# Designing a nanobody against ribosomal protein uS15

The target is uS15, a protein of the small ribosomal subunit, from Ureaplasma urealyticum serovar 10. The site is a mostly helical surface mixing hydrophobic, polar and charged side chains.

Target sequence: MAVSKQQKHDLTVKFGGSASNTGKTEVQVAILSAEIDSLTTHMIENKKDKASKRGLYKKVAQRKKLLSYLQRVDIERYRALIKELNLRG

Starting nanobody: QVQLVESGGGSVQAGGSLRLSCAASGRTSDIKAMAWFRQAPGKERENVAVIKLVLLTTYYAESVKGRFTISRDNAKNTVYLQMNSLKPEDTAVYYCAASERATISGGLYIDPDYWGQGTQVTVSS

Co-folded model of the target and the binder:
């Protein structure tokens, strides 16, 4: 299932502290992570869908870019986000 | 130690709506997913909807997609199941469940650690 408008709003509040903080790196990473989860679940159920596989790889690359940025500019925020999302990055 | 208390069950005519609530109390910070299950007479308990709490990702059984919505009130540790366009086959005891274990993926799957007592939903034709 795709990430809904309501889920994006709630993630922005949770990771950004307010609904308006949509540009915060942690918010963008959280939204991407939800999208990756949705696509991964879809791909487990539909292994022949190569377009969804490409979309998944794009989102993983986008998240990696944001995480690398966060790691460079604020290692403590990076570590907290990785722990919260249970990522190994 | 998590306690789950369901409310909102009852009787409704087909086509109607009900909203179930599940209030969680105790050490709720360790809960990673919550879900609704149901069990009709003579049938096995089945998973209806799951919310994974880190990313607020939701999953639904095919039989309820588009009719049921699981949601969460972060401030009250309460999860809801909004049930619209109810059918007689939705008649069941509905259970709230919670798990301290959840992957970010895995769809509808959940391995519950805690269960509520259940609330009856009856849909008459």

All structures here are modeled, and every verdict on binding is a prediction drawn from the modeled interface, not a measurement. Numbering runs sequentially along each chain, without an antibody scheme.

The nanobody initially grips through its CDR2 loop, with L53, V54, L55, L56 and Y59 meeting the target. Each candidate is built on the best design so far and compared with it. Swaps always refer to the nanobody.

## L55V/T57I

What do two branched hydrophobic residues do in CDR2? The model finds this candidate less likely to bind. L55 normally nestles against target F15, A30, S33, A34 and L85, while T57 only grazes the surface. After the swaps, no reliable pose emerges. Valine may be too short for that patch, though isoleucine could share the blame.

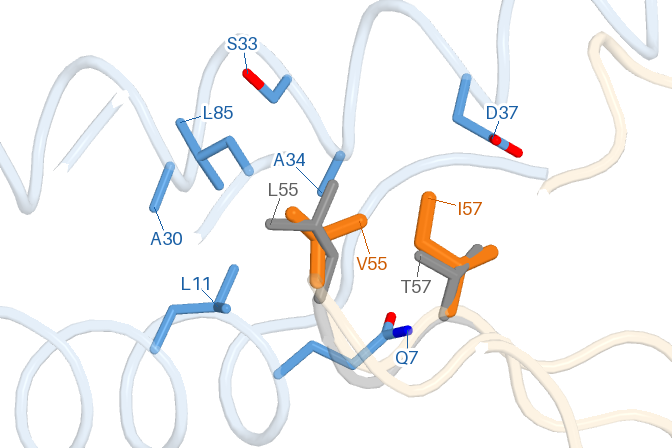
L55V/T57I near target Q7, A30, A34 and L85, with old side chains gray, new ones orange and target residues blue. Only one of the repeated predictions is pictured each time, with dashes for its possible hydrogen bonds; only those that persist from model to model count as bonds in the text.

## V54L/L56Q

How does a larger residue at 54 fare alongside a polar one at 56? Binding becomes less likely, by the model. V54 ordinarily rests on target L85 and L56 on target D10, their backbones hydrogen-bonding to target K14 and Q7, respectively. The candidate cannot be placed confidently, and either swap could be responsible.

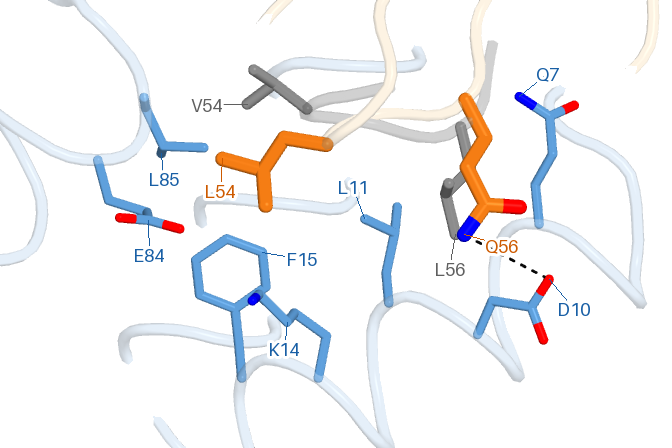
V54L/L56Q beside target Q7, D10, K14 and L85.

## L55Q/S105D

What follows from glutamine in CDR2 and aspartate in CDR3? The pair is predicted to be less likely to bind. Its pose is uncertain, but two explanations are plausible: glutamine brings a polar amide to L55's largely hydrophobic patch, and aspartate adds negative charge where S105 brushes the acidic target D37.

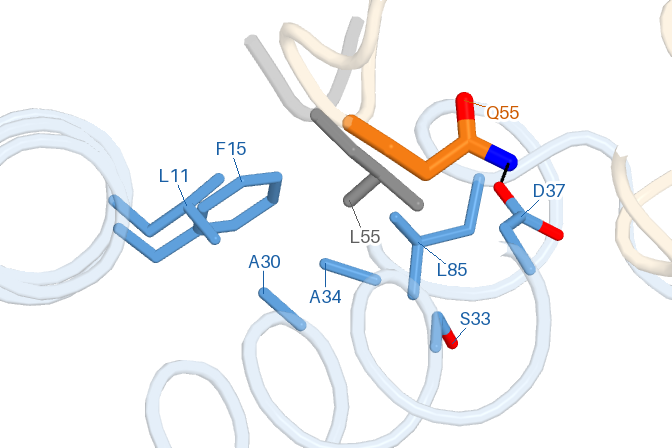
L55Q among target F15, A30, A34 and L85.

## L55R

Can arginine stand in for leucine at 55? By the model, it leaves the nanobody less likely to bind. This swap alone is enough to lose a dependable pose. A long, charged side chain probably suits leucine's seat against target F15, A30 and L85 poorly.

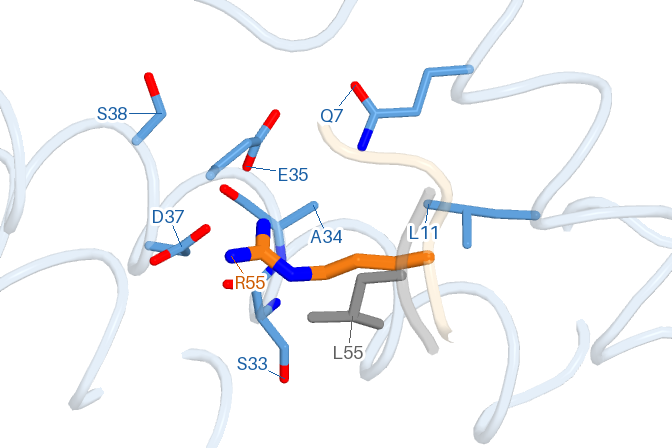
L55R laid onto the earlier pose, near target L11, S33, A34 and D37.

## T58L/S105V

What happens when two small hydroxyl side chains turn hydrophobic? The predicted chance of binding stays about level. Position 58 has no lasting contact either way, and 105 trades a faint touch on target D37 for one on target I44. Hydrophobicity seems to offer little without a surface to bury it against.

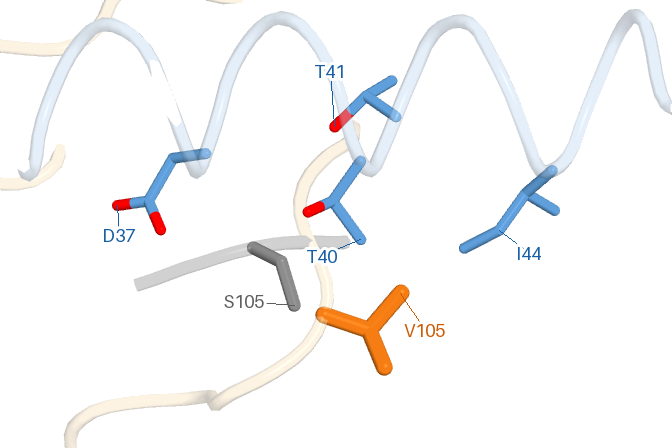
S105V near target D37, T40, T41 and I44.

## L53R/L56V

How does the loop take arginine at 53 and valine at 56? This candidate comes out less likely to bind in the model, which cannot settle its position. L53's backbone normally hydrogen-bonds to target K14, so arginine may bring like charges together. Valine also shortens the side chain that lay against target D10.

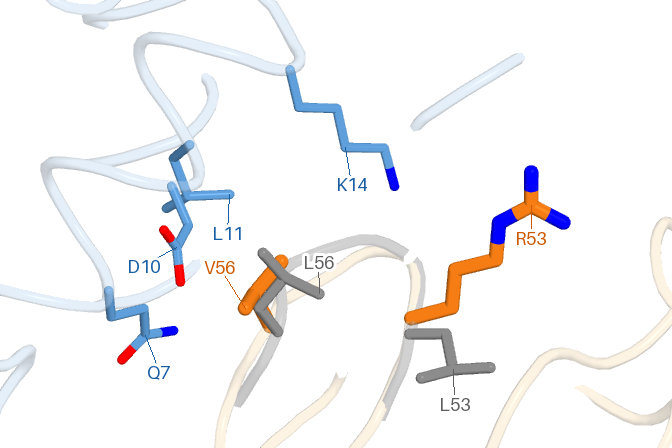
L53R/L56V laid onto the earlier pose, beside target Q7, D10, L11 and K14.

## Y59F/I104V

What comes of trimming a hydroxyl from 59 and a methyl from 104? The model rates binding about as likely as before. F59 gives up tyrosine's hydrogen bond to target D37 but still leans on target T41, and 104 remains peripheral. The hydrogen bond appears dispensable here.

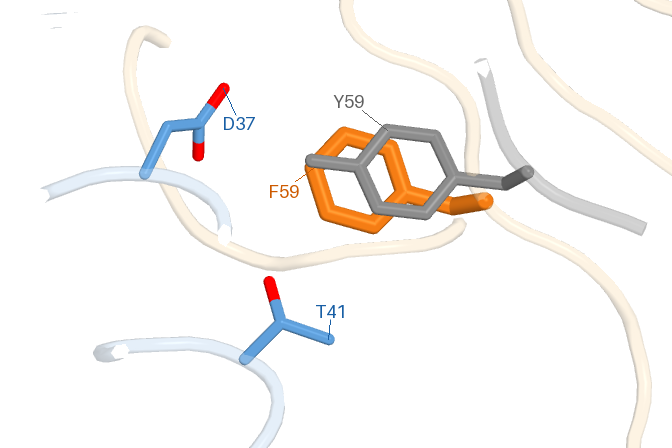
Y59F with target D37 and T41.

## L56N/Y109L

What about asparagine at 56 with leucine at 109? Together they make the design less likely to bind, according to the model, and no convincing pose remains. Y109 has no stable target contact to lose, so suspicion falls on replacing L56 with a small polar residue, although an effect on CDR3's shape is possible.

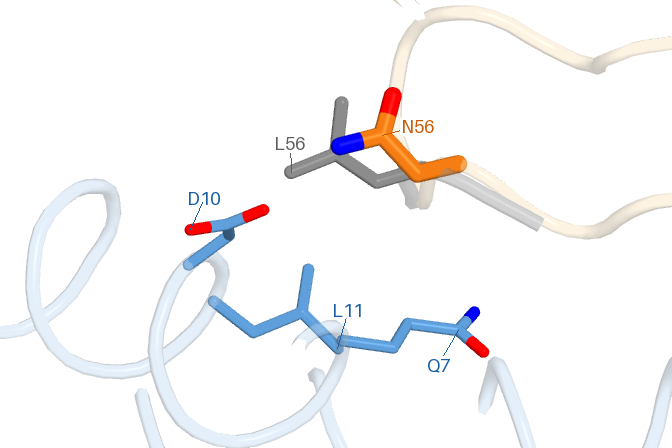
L56N beside target Q7, D10 and L11.

## L56I/I104L

Does exchanging leucine and isoleucine matter? The modeled likelihood of binding hardly moves. I56 keeps the contacts with target Q7 and D10 and adds target L11, while the nanobody's L55 slips off target L85. L104 only skims target D37. These small gains and losses may cancel.

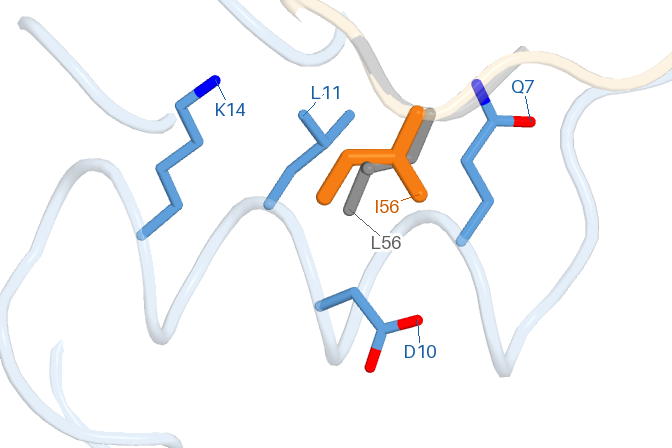
L56I with target Q7, D10, L11 and K14.

## S105T

What does an extra methyl group do at 105? The candidate is about equally likely to bind, by the model. Serine's fleeting contact with target D37 disappears and threonine finds no steady partner, so little seems to be at stake. The starting nanobody remains the best design so far.

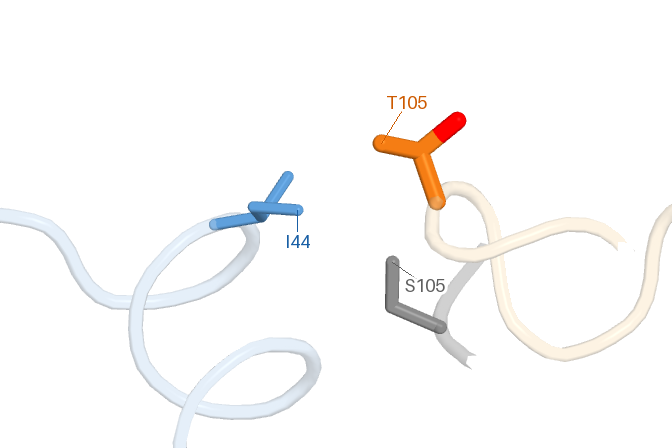
S105T near target I44, with the old binder laid onto the new pose.

## L56F/G106Y

How do aromatic rings in CDR2 and CDR3 fare? The model makes this candidate more likely to bind, and it becomes the best design so far. F56 retains the contacts with target Q7 and D10 while spreading onto target L11 and K14, probably using lysine's hydrocarbon stem as a packing surface. Y106 reaches target I44, where glycine only grazed target D37, and the nanobody's L55 also gains target L11. Either ring could contribute.

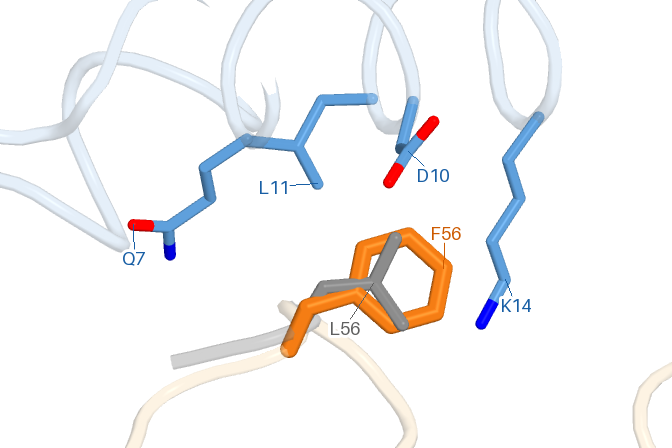
L56F against target Q7, D10, L11 and K14.

## A102N/Y106Q

What do two amide side chains do in CDR3? Binding becomes far more likely in the model, and both swaps carry forward. A102 only brushed target N86, whereas N102 hydrogen-bonds to the backbone of target E84. Q106 loses tyrosine's contact with target I44, which is evidently not essential.

CDR2 shifts too: T57 settles onto target A34 and D37, and Y59 hydrogen-bonds to target D37, while V54 leaves target L85 and L55 leaves target A34. The gain cannot be assigned to one swap.

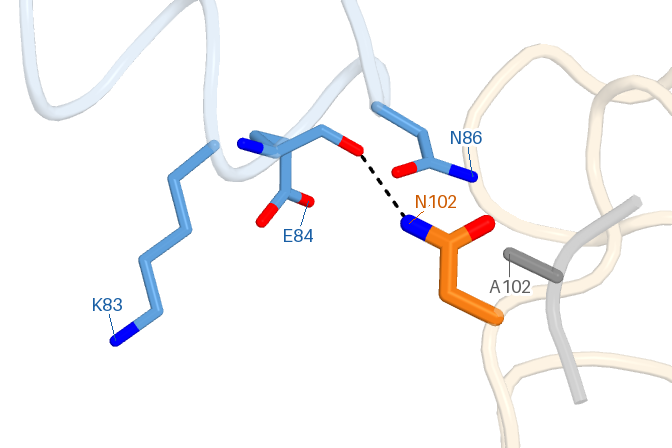
A102N beside target K83, E84 and N86.

## N102S/I104L

What is the effect of serine at 102 with leucine at 104? The candidate is predicted to be far less likely to bind. The hydrogen bond to target E84 goes, as does I104's packing on target L85, and both new residues merely graze target N86. Serine may lack the reach, and leucine the shape. I104L was tolerated in an earlier pair, but position 104 was less engaged then.

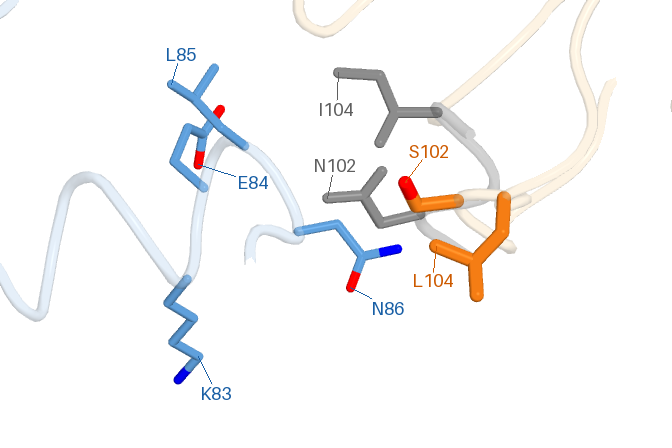
N102S/I104L near target E84, L85 and N86.

## V54L

Is there room for one more carbon at 54? With it, the model finds binding far less likely. Leucine keeps valine's contacts with target K14 and E84 and adds target L85. However, the nanobody's L55 loses target L85, Y59 stops packing on target D37, and framework R72 loses its salt bridge to target D10. Despite some new packing elsewhere, the larger residue seems to nudge the loop out of its seat.

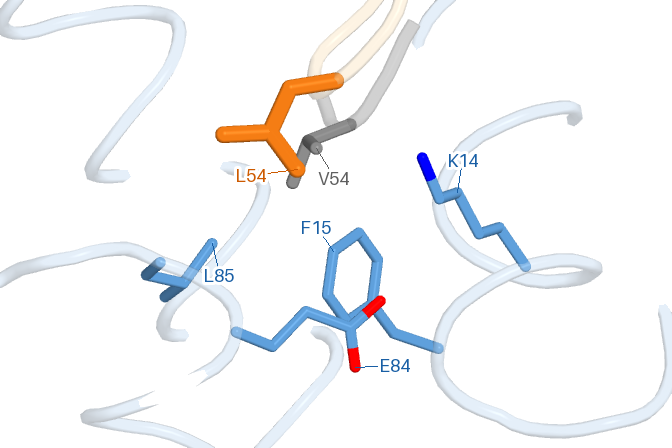
V54L among target K14, F15, E84 and L85.

## S105E

How does glutamate do at 105? It leaves the design less likely to bind, by the model. Serine has no steady contact here, while glutamate lightly touches target D37 and R63, and the nanobody's R72 loses its salt bridge. Repulsion from target D37 may outweigh attraction to the arginine, which would also fit the earlier aspartate candidate.

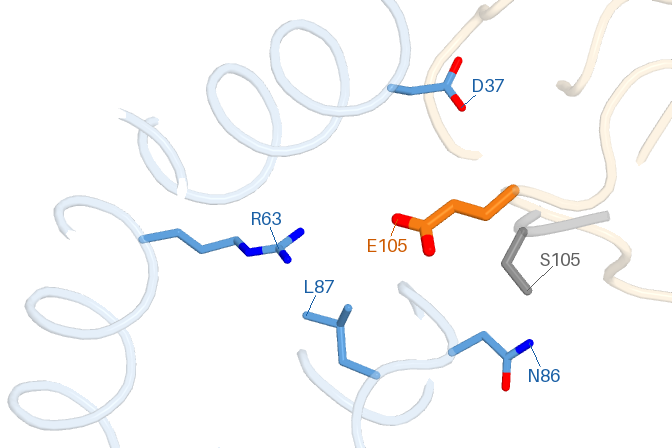
S105E near target D37 and R63.

## F56Y

Does a hydroxyl on the ring at 56 change anything? Predicted binding is about as likely with it as without. Tyrosine makes the same contacts with target Q7, D10, L11 and K14, suggesting that the ring does the work. F56 stays.

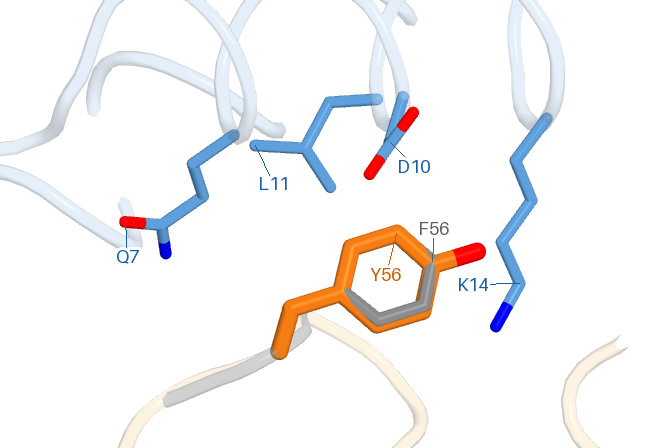
F56Y with target Q7, D10, L11 and K14.

## L53Y/L55K

What happens with tyrosine at 53 and lysine at 55? The model judges this candidate far less likely to bind and offers no trustworthy pose. As with arginine, a charge probably sits badly where L55 meets target L11, F15 and L85. Tyrosine may also disturb the backbone bond from 53 to target K14.

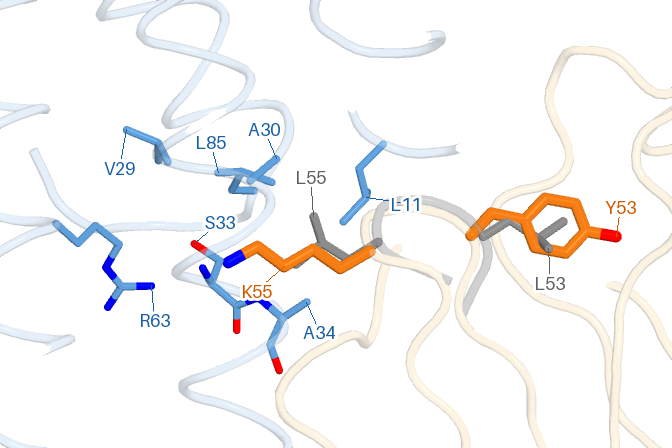
L53Y/L55K laid onto the earlier pose, near target L11, A30, A34 and L85.

## L53Q/S105T

How do glutamine at 53 and threonine at 105 combine? The result is far less likely to bind, by the model. Local contacts do not explain it: Q53 keeps the backbone bond to target K14, and 105 stays unengaged. Elsewhere, the nanobody's T57 lifts off target A34 and D37, and its R72 loses the salt bridge. Since S105T alone was neutral in the starting design, L53Q is the likelier cause, perhaps by altering the loop's shape.

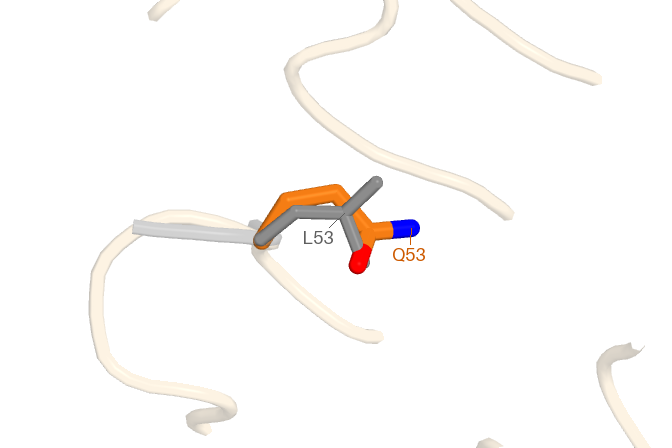
L53Q, with no target residue close enough to be drawn.

## T57N

What does asparagine do in place of threonine at 57? The nanobody becomes more likely to bind in the model, and the swap is kept. N57 preserves the packing on target A34 and D37 and adds a hydrogen bond to the backbone of A34, plausibly through its longer-reaching amide. The nanobody's L55 regains target A34, and its Y59 moves its packing from target D37 to T41.

The gain comes even though F56 loses its hydrogen bond to target Q7 and N102 loses its bond to target E84, so neither appears indispensable.

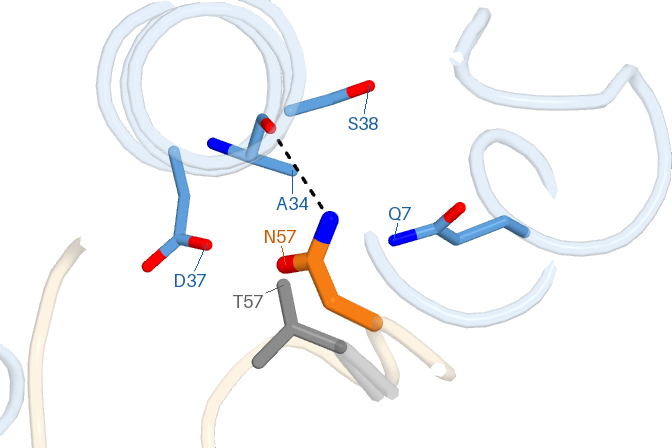
T57N beside target Q7, A34, D37 and S38.

## The final design

The best design overall carries L56F/T57N/A102N/G106Q. By the model, it is far more likely to bind than the starting nanobody, and its interface is predicted with confidence.

Final sequence: QVQLVESGGGSVQAGGSLRLSCAASGRTSDIKAMAWFRQAPGKERENVAVIKLVLFNTYYAESVKGRFTISRDNAKNTVYLQMNSLKPEDTAVYYCAASERNTISQGLYIDPDYWGQGTQVTVSS

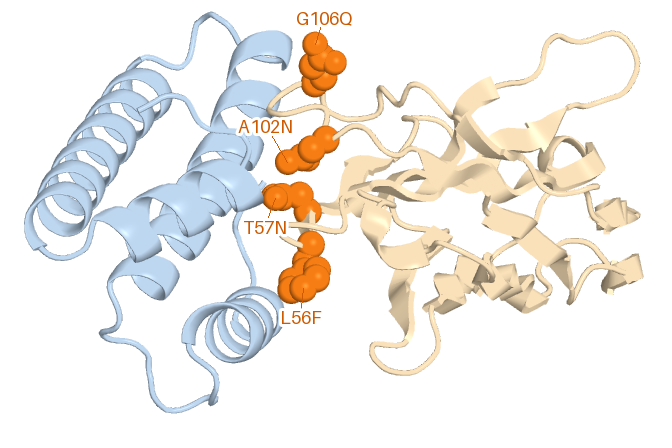
The final complex, with the target pale blue, the nanobody pale orange and side chains that differ from the start shown as orange spheres.

## What this target wants

The predictions favor an interface carried by CDR2, with leucine at 55 against target L11, F15, A30, S33, A34 and L85. Beside it, they favor L53 and the compact V54, whose backbones hydrogen-bond to target K14. Position 56 suits phenylalanine or tyrosine spread over target Q7, D10, L11 and K14. Position 57 suits asparagine reaching the backbone of target A34, and an aromatic ring at 59 rests on target T41.

In CDR3, the predictions favor N102 with Q106, though their separate roles are unresolved. They also favor keeping I104 against target N86 and a neutral residue at 105, where the final serine packs on target T40 and hydrogen-bonds through its backbone to target D37.

The clearest things to avoid, by the model, are positive charge at 55, extra bulk at 54 and an acid at 105. Replacing L53, putting valine or glutamine at 55, and using valine or an amide at 56 also look unfavorable, though that evidence comes only from paired swaps.